Biochemist: The target is a bacterial restriction endonuclease domain-containing protein, with this sequence: MDVPTATQFAICIRSDDPDLLTPRKIYQILPDTSAARSSYLRVVDNEGEDYLYPSQCFIRVEFAPDIERVLLQVP

The starting antibody Fv is: VH: EVQLVQSGAEVKKPGESLKISCKGSGYNFNDHPIGWVRQMPGEGLEWLGIINPLFSKTKYSPSFQGQVTISVDKSINTAYLHWSSLKASDTAMYFCARTRKGVRSNGFSKVYFDPWGQGTLVTVSS VL: EIQMTQSPSTLSASVGDRVTITCRASQSISKYLAWYQQKPGKAPKLLIYKASNLQSGVPSRFSASGSGTEFTLTISGLQPDDFATYYCQQAYSTPFAFGQGTKVEIK

Structure prediction before any mutation:
């Protein structure tokens, strides 16, 4: 049985544009190796699209799989 | 507040070089590409090109490829548009504009411009 | 490259009118279209992104719709501040392109 690639999450701790990222909100992080080399995270923002944001604006968090599933289904 | 402030109007002769500037403030300069747009007198908007300051990566409109150079100086949060040899047909208003959202990896897609600089009028008299 | 065509080129209207501007792309651009307003001697201002989303600070009398190749901008209840030139821009891929513009004039 294949285990899905873990989807990562982070809490925004600083935002330069509150319309796009809200402090204390949980965000989905997508894999991006070039972003990681530049200290950026690929984040699905408040508009539902993935962009590169500075990694220092976030704290990574891990959730139990059932919690992750619920978070990915919230509109 | 996010602002782009451009250098002042220029009056030049054909064959002269020119570098106009666009200084960003109120945001992290490396987080947003800068585009350049030309508006010839009484005409519409033409996209010239765009630069990603994070990687110093540029893309030019095919119509302007080789005619202008777009660059940045990240230490002073400034983008440049540079001609090595001006022509009378270069007479126009030139705008810089920041992408509304940040970088999308090493490509340029889903690009909307907000805010814009105030414009730099370049007059090249023959 | 993707070409953008606006219609009409010029539009005469009165305060209070409902006006509609159309923009067509030479190939599908999905929803990746912006609308800008430009007044004489001023820089363009972003009104609409992603075909229908109002930029912050833009009055609600502005609305827009469309996808694929055909897009519209509507001003419901035209105000004196709305007499300007309007441009669409495909945001799908480089080279980015603007429509030729639509000038909205007082009649």
């Amino acid at each position: 049985m294949d285990v899905p690639t873990a989807t990562q999450f982070a809490i925004c701790i600083r935002s330069d544009d509150p319309d796009l990222l809200t402090p204390r909100k949980i965000y989905q992080i997508l894999p991006d190796t070039s972003a990681a080399r530049s200290s950026y995270l690929r984040v699905v923002d408040n508009e539902g699209e993935d962009y590169l944001y500075p990694s220092q604006c976030f704290i990574r968090v891990e959730f139990a799989p059932d919690i992750e599933r619920v978070l990915l289904q919230v509109p | 507040e996010v602002q782009l402030v451009q250098s002042g109007a220029e009056v030049k002769k054909p064959g002269e070089s020119l570098k106009i500037s666009c200084k960003g403030s109120g945001y992290n300069f490396n987080d947003h590409p800068i585009g350049w747009v030309r508006q010839m007198p009484g005409e519409g908007l033409e996209w010239l090109g765009i630069i990603n300051p994070l990687f110093s990566k540029t893309k030019y409109s095919p119509s302007f490829q080789g005619q202008v150079t777009i660059s940045v100086d990240k230490s002073i949060n400034t983008a440049y548009l540079h001609w090595s040899s001006l022509k009378a047909s270069d007479t126009a208003m030139y705008f810089c504009a920041r992408t509304r959202k940040g970088v999308r990896s090493n490509g340029f897609s889903k690009v909307y411009f907000d805010p814009w600089g105030q414009g730099t009028l370049v007059t090249v008299s023959s | 490259e993707i070409q953008m065509t606006q219609s009409p080129s010029t539009l005469s209207a009165s305060v209070g009118d409902r006006v509609t501007i159309t923009c067509r792309a030479s190939q599908s651009i999905s929803k990746y279209l912006a609308w800008y307003q430009q007044k004489p001697g001023k820089a363009p201002k972003l009104l609409i992104y992603k075909a229908s989303n109002l930029q912050s600070g833009v009055p609600s009398r502005f609305s827009a719709s469309g996808s694929g190749t055909e897009f519209t901008l509507t001003i419901s209840g035209l105000q004196p501040d709305d007499f300007a030139t309007y441009y669409c821009q495909q945001a799908y891929s480089t080279p980015f392109a603007f429509g030729q513009g639509t000038k909205v004039e007082i009649k």

All the structures and outcomes we discuss are computed predictions, untested by experiment.

Numbering sequentially along each chain, could heavy Asp31 to Asn with heavy Arg104 to His boost affinity?

Structural biologist: Yes, predicted binding improves, and this candidate becomes the parent sequence. The starting antibody has no reliable placement on the target. Now heavy Asn31 hydrogen-bonds to target Tyr40 and rests against Pro54, while heavy His104 lies against target Tyr51 and makes a backbone hydrogen bond to target Arg42. Either mutation, or both, could be responsible.

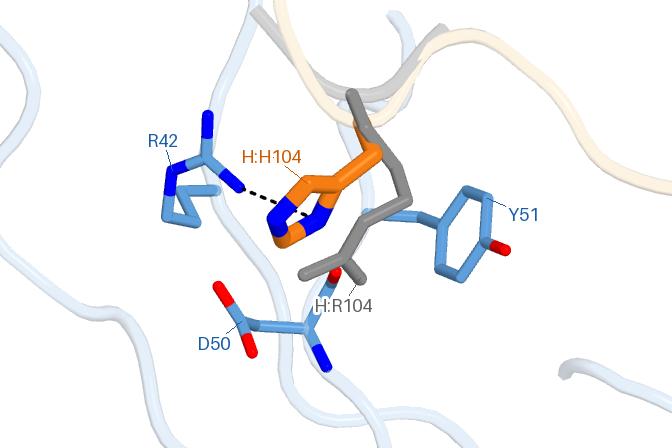
Heavy Arg104 to His, with the old side chain in gray, the new one in orange, and target Arg42, Asp50 and Tyr51 in blue. In every panel, a dashed line is a polar contact in that particular model; some don't hold up in repeat predictions, and the text doesn't count them.

Biochemist: Will the target be bound less tightly after heavy Leu54 to Ser and heavy Gly102 to Tyr?

Structural biologist: Yes, less tightly, by prediction. In the parent sequence, heavy Leu54 leans on target Tyr40 and heavy Gly102 grazes target Tyr51. The candidate's placement is uncertain. Lost hydrophobic contact or crowding by the new ring might explain this.

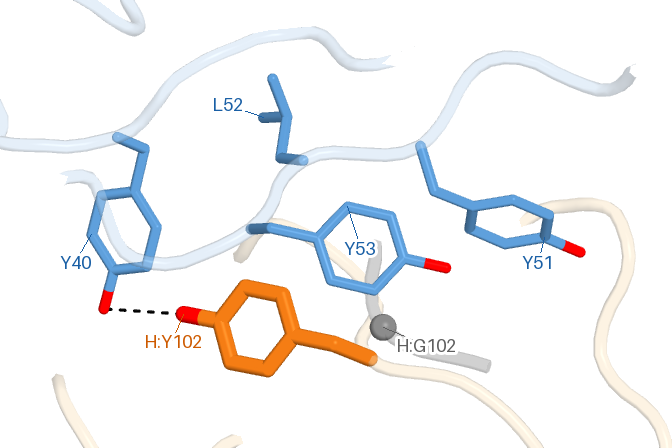
Heavy Gly102 to Tyr, with target Tyr40, Tyr51, Leu52 and Tyr53.

Biochemist: Does heavy Asn31 to Lys with heavy Gly102 to Trp outperform the parent sequence?

Structural biologist: No, it is predicted to underperform badly, with no convincing binding mode. It replaces the asparagine that meets target Tyr40 and Pro54 and puts a very large ring near target Tyr51. The two effects cannot be separated.

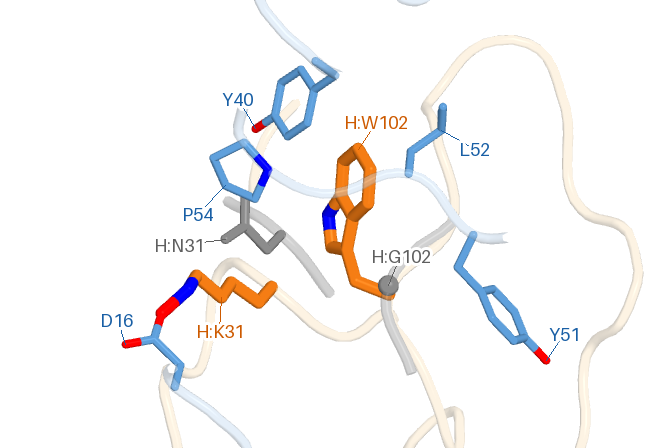
Heavy Gly102 to Trp and Asn31 to Lys, with target Asp16, Tyr40, Tyr51, Leu52 and Pro54.

Biochemist: Could light Tyr32 to Lys with light Tyr49 to Leu strengthen binding?

Structural biologist: No, modelled binding weakens, and the docking becomes unreliable. In the parent sequence, light Tyr32 only brushes target Glu49, while light Tyr49, in the framework, hydrogen-bonds to target Glu47. Leucine cannot make that bond, which may contribute.

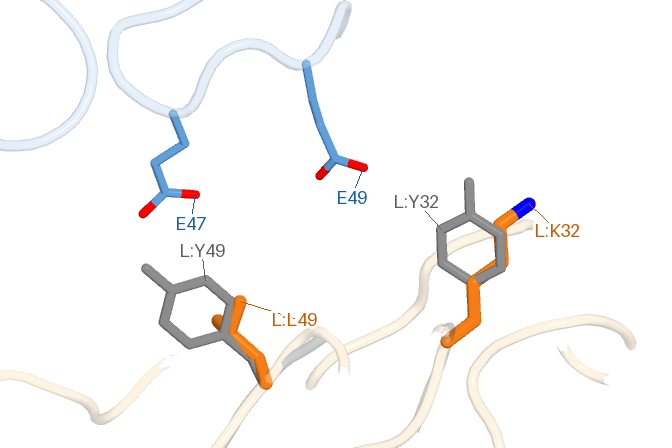
Light Tyr32 to Lys and Tyr49 to Leu, overlaid on the parent sequence's pose, with target Glu47 and Glu49.

Biochemist: Will heavy Lys101 to Thr loosen the hold on the target?

Structural biologist: Yes, a looser hold is expected. This CDR-H3 lysine forms salt bridges with target Asp45, Glu47 and Glu49 and lies along target Leu20 and Tyr51. Threonine presumably lacks the reach and charge for that acidic patch, and no clear placement emerges.

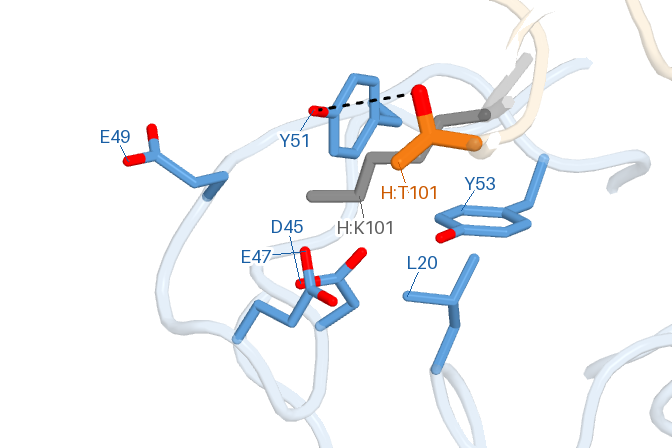
Heavy Lys101 to Thr, with target Leu20, Asp45, Glu47, Glu49, Tyr51 and Tyr53.

Biochemist: Does heavy Lys101 to Pro bind better than the parent sequence?

Structural biologist: No, it is predicted to bind worse, again without a dependable pose. Proline also constrains the backbone, but the shared loss of lysine's acidic partners is the simpler explanation for both candidates.

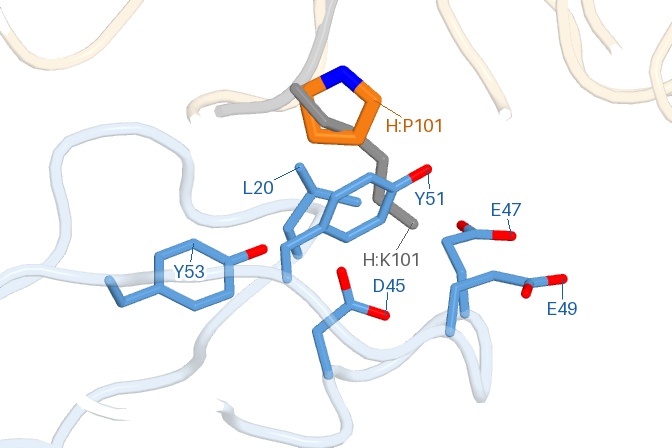
Heavy Lys101 to Pro, with target Leu20, Asp45, Glu47, Glu49, Tyr51 and Tyr53.

Biochemist: Could heavy His104 to Lys raise affinity?

Structural biologist: Yes, computed affinity rises, and the mutation joins the parent sequence. Lysine still rests on target Tyr51, though the backbone hydrogen bond to target Arg42 goes. Elsewhere, heavy Phe55 gains contact with target Ser34, and heavy Ser105 hydrogen-bonds to target Asp32, so the benefit may be indirect.

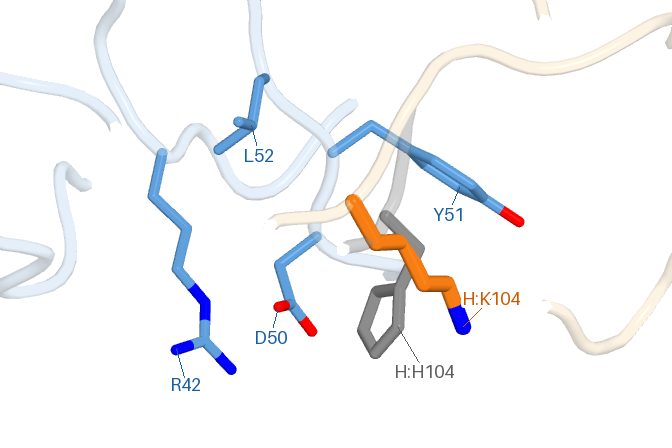
Heavy His104 to Lys, with target Arg42, Asp50, Tyr51 and Leu52.

Biochemist: Will the target be held less tightly after heavy Phe55 to Ser?

Structural biologist: Yes, far less tightly in the prediction, with no trustworthy placement. The CDR-H2 phenylalanine covers target Ser34 and Leu52, and a small polar serine probably cannot replace that nonpolar surface.

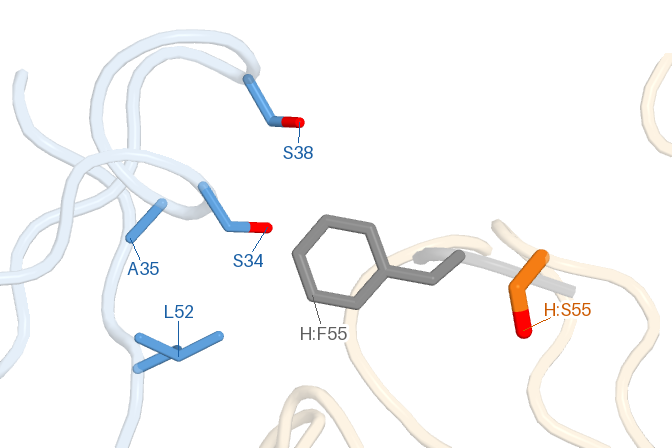
Heavy Phe55 to Ser, with target Ser34, Ala35, Ser38 and Leu52.

Biochemist: Does heavy Pro33 to Gly with heavy Arg100 to Tyr beat the parent sequence?

Structural biologist: No, its predicted binding is much worse. Heavy Arg100 forms a salt bridge with target Glu47, whereas tyrosine finds no lasting partner. Heavy Lys101 also loses its bridge to target Glu49, although light Tyr49 gains a hydrogen bond to target Glu47. Neither residue at heavy 33 steadily touches the target, but glycine might loosen CDR-H1, so either mutation could matter.

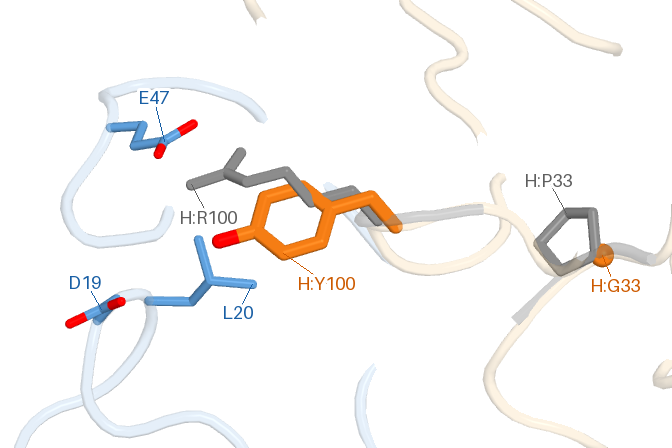
Heavy Arg100 to Tyr and Pro33 to Gly, with target Asp19, Leu20 and Glu47.

Biochemist: Could heavy Asn30 to Asp with heavy Ser105 to Trp boost binding?

Structural biologist: No, expected binding drops sharply, and the pose is unresolved. Heavy Asn30 only skims target Tyr40, while heavy Ser105 hydrogen-bonds to target Asp32. Trading that hydroxyl for a bulky ring may hurt, as may adding negative charge against an acidic target.

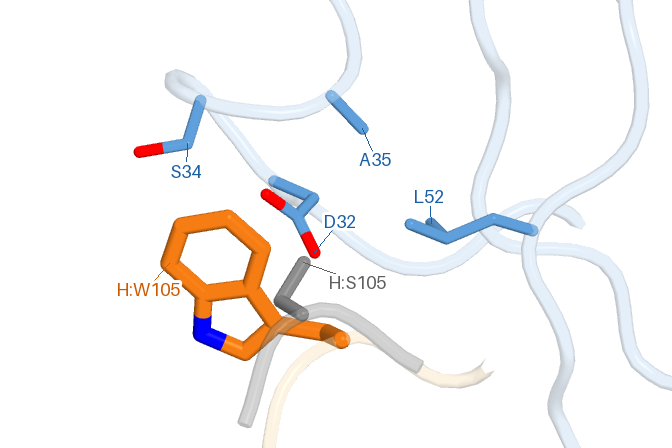
Heavy Ser105 to Trp, with target Asp32, Ser34, Ala35 and Leu52.

Biochemist: Will binding be weaker after heavy Leu54 to Tyr?

Structural biologist: Yes, much weaker, as modelled. Leucine sits against target Tyr40. Tyrosine instead contacts target Asp32, Ser34 and Leu52, hydrogen-bonding to Asp32 and the Ala35 backbone. The antibody shifts, and heavy Asn31 swaps its hydrogen bond from target Tyr40 to Ser38 and leaves target Pro54. The new contacts apparently do not repay the displacement.

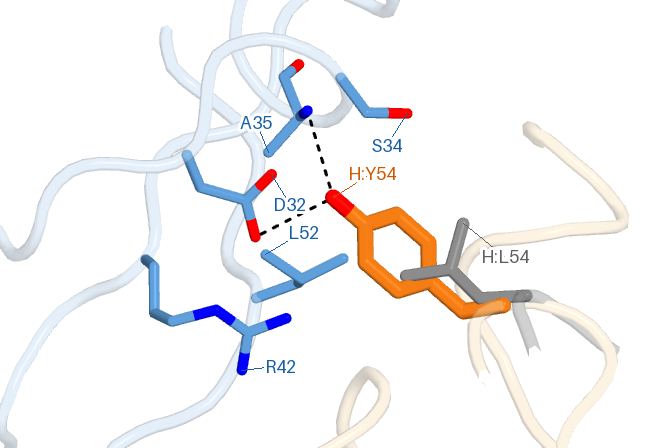
Heavy Leu54 to Tyr, with the earlier antibody overlaid on the candidate's pose, beside target Asp32, Ser34, Ala35, Arg42 and Leu52.

Biochemist: Does heavy Ser105 to Asn outperform the parent sequence?

Structural biologist: No, it is predicted to underperform. The hydrogen bond to target Asp32 gives way to a glancing contact with target Arg42, and heavy Phe55 leaves target Ser34. Heavy Lys104 gains a backbone hydrogen bond to target Arg42, but their positive charges come close. Serine's short hydroxyl seems the better fit.

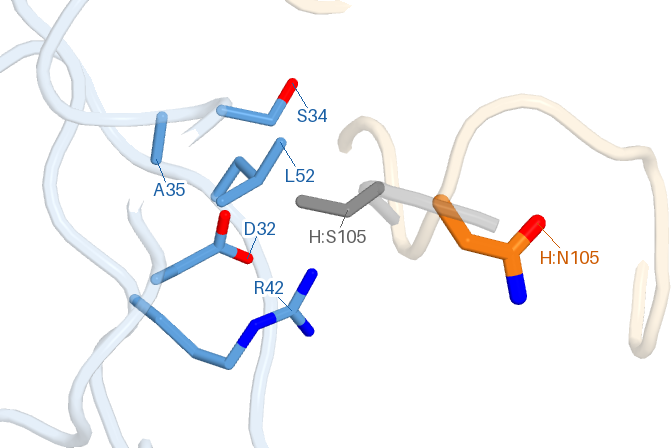
Heavy Ser105 to Asn, with target Asp32, Ser34, Ala35, Arg42 and Leu52.

Biochemist: Could heavy Gly102 to His increase affinity?

Structural biologist: Yes, predicted affinity increases, making this the new parent sequence. Where glycine hardly reaches target Tyr51, histidine nestles against target Tyr51 and Tyr53 and hydrogen-bonds to the Leu52 backbone. Heavy Ser105 adds a hydrogen bond to target Ser34, while heavy Lys101 loses its bridge to target Glu49. A compact polar ring plausibly suits a strand offering both aromatic side chains and an accessible backbone.

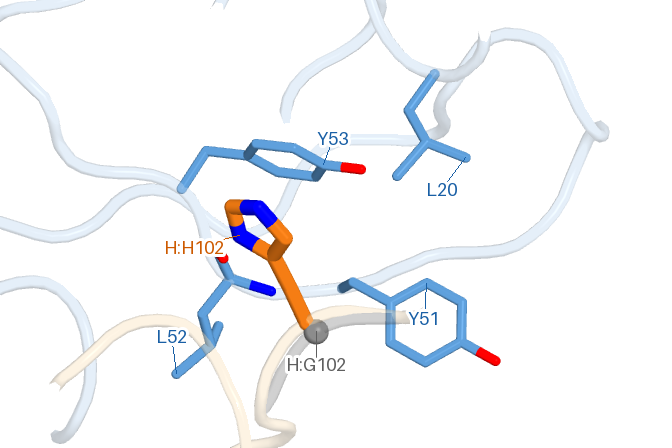
Heavy Gly102 to His, with target Leu20, Tyr51, Leu52 and Tyr53.

Biochemist: On this parent sequence, will heavy Leu54 to Tyr leave the target less tightly bound?

Structural biologist: Yes, the computed loss is again large. Tyrosine trades leucine's contact with target Tyr40 for the same partners as before. The antibody moves, and heavy Asn31 loses its bond to target Tyr40 and its contact with Pro54. The repeat suggests that tyrosine draws the antibody into a less favorable position.

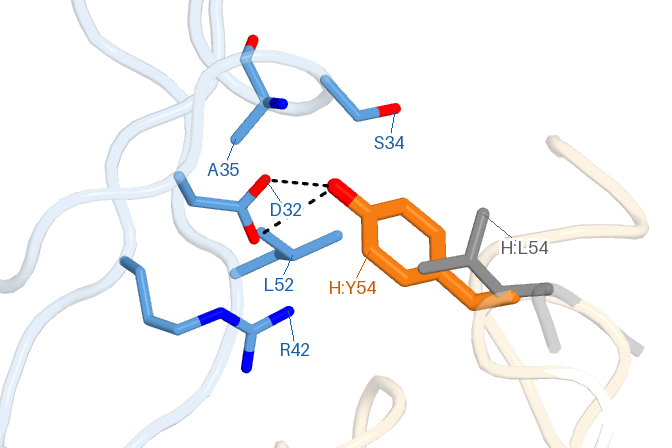
Heavy Leu54 to Tyr, with the earlier antibody superposed on the candidate's pose, near target Asp32, Ser34, Ala35, Arg42 and Leu52.

Biochemist: Does heavy Asn31 to Tyr with light Tyr49 to Glu surpass the parent sequence?

Structural biologist: No, it falls far short in predicted binding. Heavy Tyr31 abandons target Tyr40 and Pro54 for Ser38, Leu52 and a hydrogen bond to the Ser34 backbone. Light Glu49 loses tyrosine's faint contact with target Glu47, perhaps through repulsion. The pose changes, pulling heavy Leu54 and Phe55 off their partners, but neither mutation can be singled out.

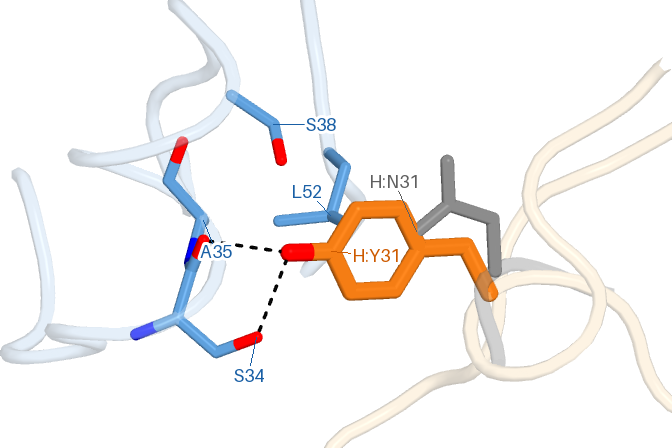
Heavy Asn31 to Tyr, with the earlier antibody overlaid on the candidate's pose, beside target Ser34, Ala35, Ser38 and Leu52.

Biochemist: Could heavy Asn31 to Phe alone improve binding?

Structural biologist: No, it greatly reduces modelled binding. Phenylalanine touches target Ser34, Ser38, Tyr40 and Leu52 but cannot reproduce asparagine's hydrogen bond to Tyr40. The antibody shifts, and heavy Leu54 and Phe55 again lose their partners, so an aromatic ring here seems enough to disturb the interface.

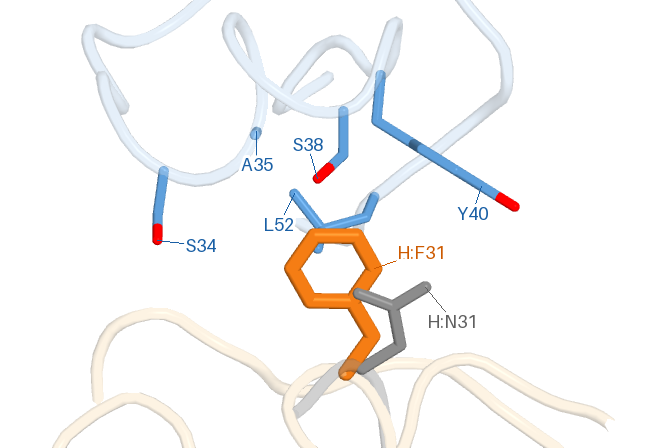
Heavy Asn31 to Phe, with the earlier antibody overlaid on the candidate's pose, beside target Ser34, Ala35, Ser38, Tyr40 and Leu52.

Biochemist: Will the target be bound less tightly after heavy Asn28 to Leu?

Structural biologist: No, about equally tightly by prediction, and the parent sequence stays. Asparagine only grazes target Asp16, Tyr40 and Pro54, and leucine only Pro54, so this position probably contributes little.

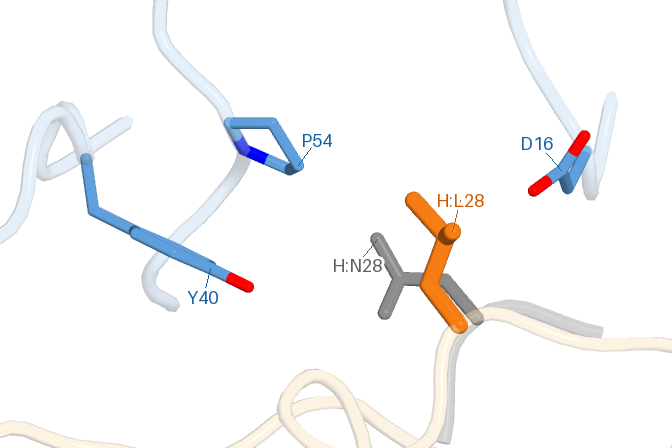
Heavy Asn28 to Leu, with target Asp16, Tyr40 and Pro54.

Biochemist: Which candidate is best overall?

Structural biologist: The one carrying heavy Asp31 to Asn, Gly102 to His and Arg104 to Lys. It is predicted to bind far better than the start, with moderate confidence in its interface. Its sequence is: VH: EVQLVQSGAEVKKPGESLKISCKGSGYNFNNHPIGWVRQMPGEGLEWLGIINPLFSKTKYSPSFQGQVTISVDKSINTAYLHWSSLKASDTAMYFCARTRKHVKSNGFSKVYFDPWGQGTLVTVSS VL: EIQMTQSPSTLSASVGDRVTITCRASQSISKYLAWYQQKPGKAPKLLIYKASNLQSGVPSRFSASGSGTEFTLTISGLQPDDFATYYCQQAYSTPFAFGQGTKVEIK

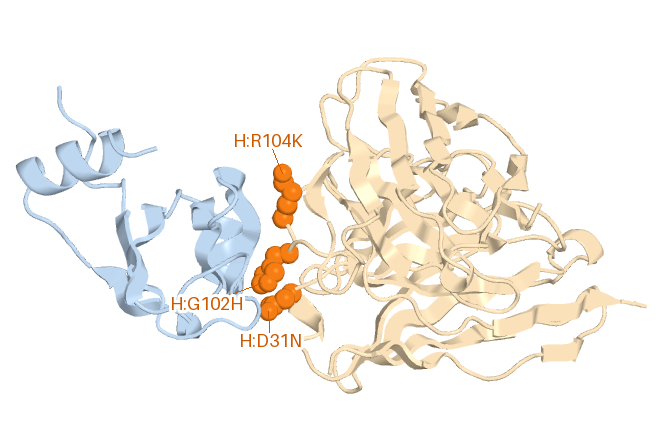
The whole final complex, with the target pale blue, the antibody pale orange and side chains that differ from the start as orange spheres.

Biochemist: What does this target want from a binder?

Structural biologist: The predictions favor long, positive CDR-H3 side chains at the acidic patch: heavy Arg100 against target Glu47, heavy Lys101 against target Asp45 and Glu47, and heavy Lys110 against target Glu49. Along the target strand from Tyr51 to Tyr53, they favor a compact polar ring at heavy 102, backbone pairing through heavy Val103, and lysine over histidine at heavy 104. A small hydroxyl at heavy 105 suits target Asp32 and Ser34.

Outside that loop, they favor heavy Asn31 and Leu54 for hydrogen bonding and nonpolar contact with target Tyr40, and the ring of heavy Phe55 over target Leu52. They disfavor removing the charge at heavy 101, shrinking heavy 55, enlarging heavy 105, and placing aromatics at heavy 31 or 54, where new contacts come at the cost of existing ones.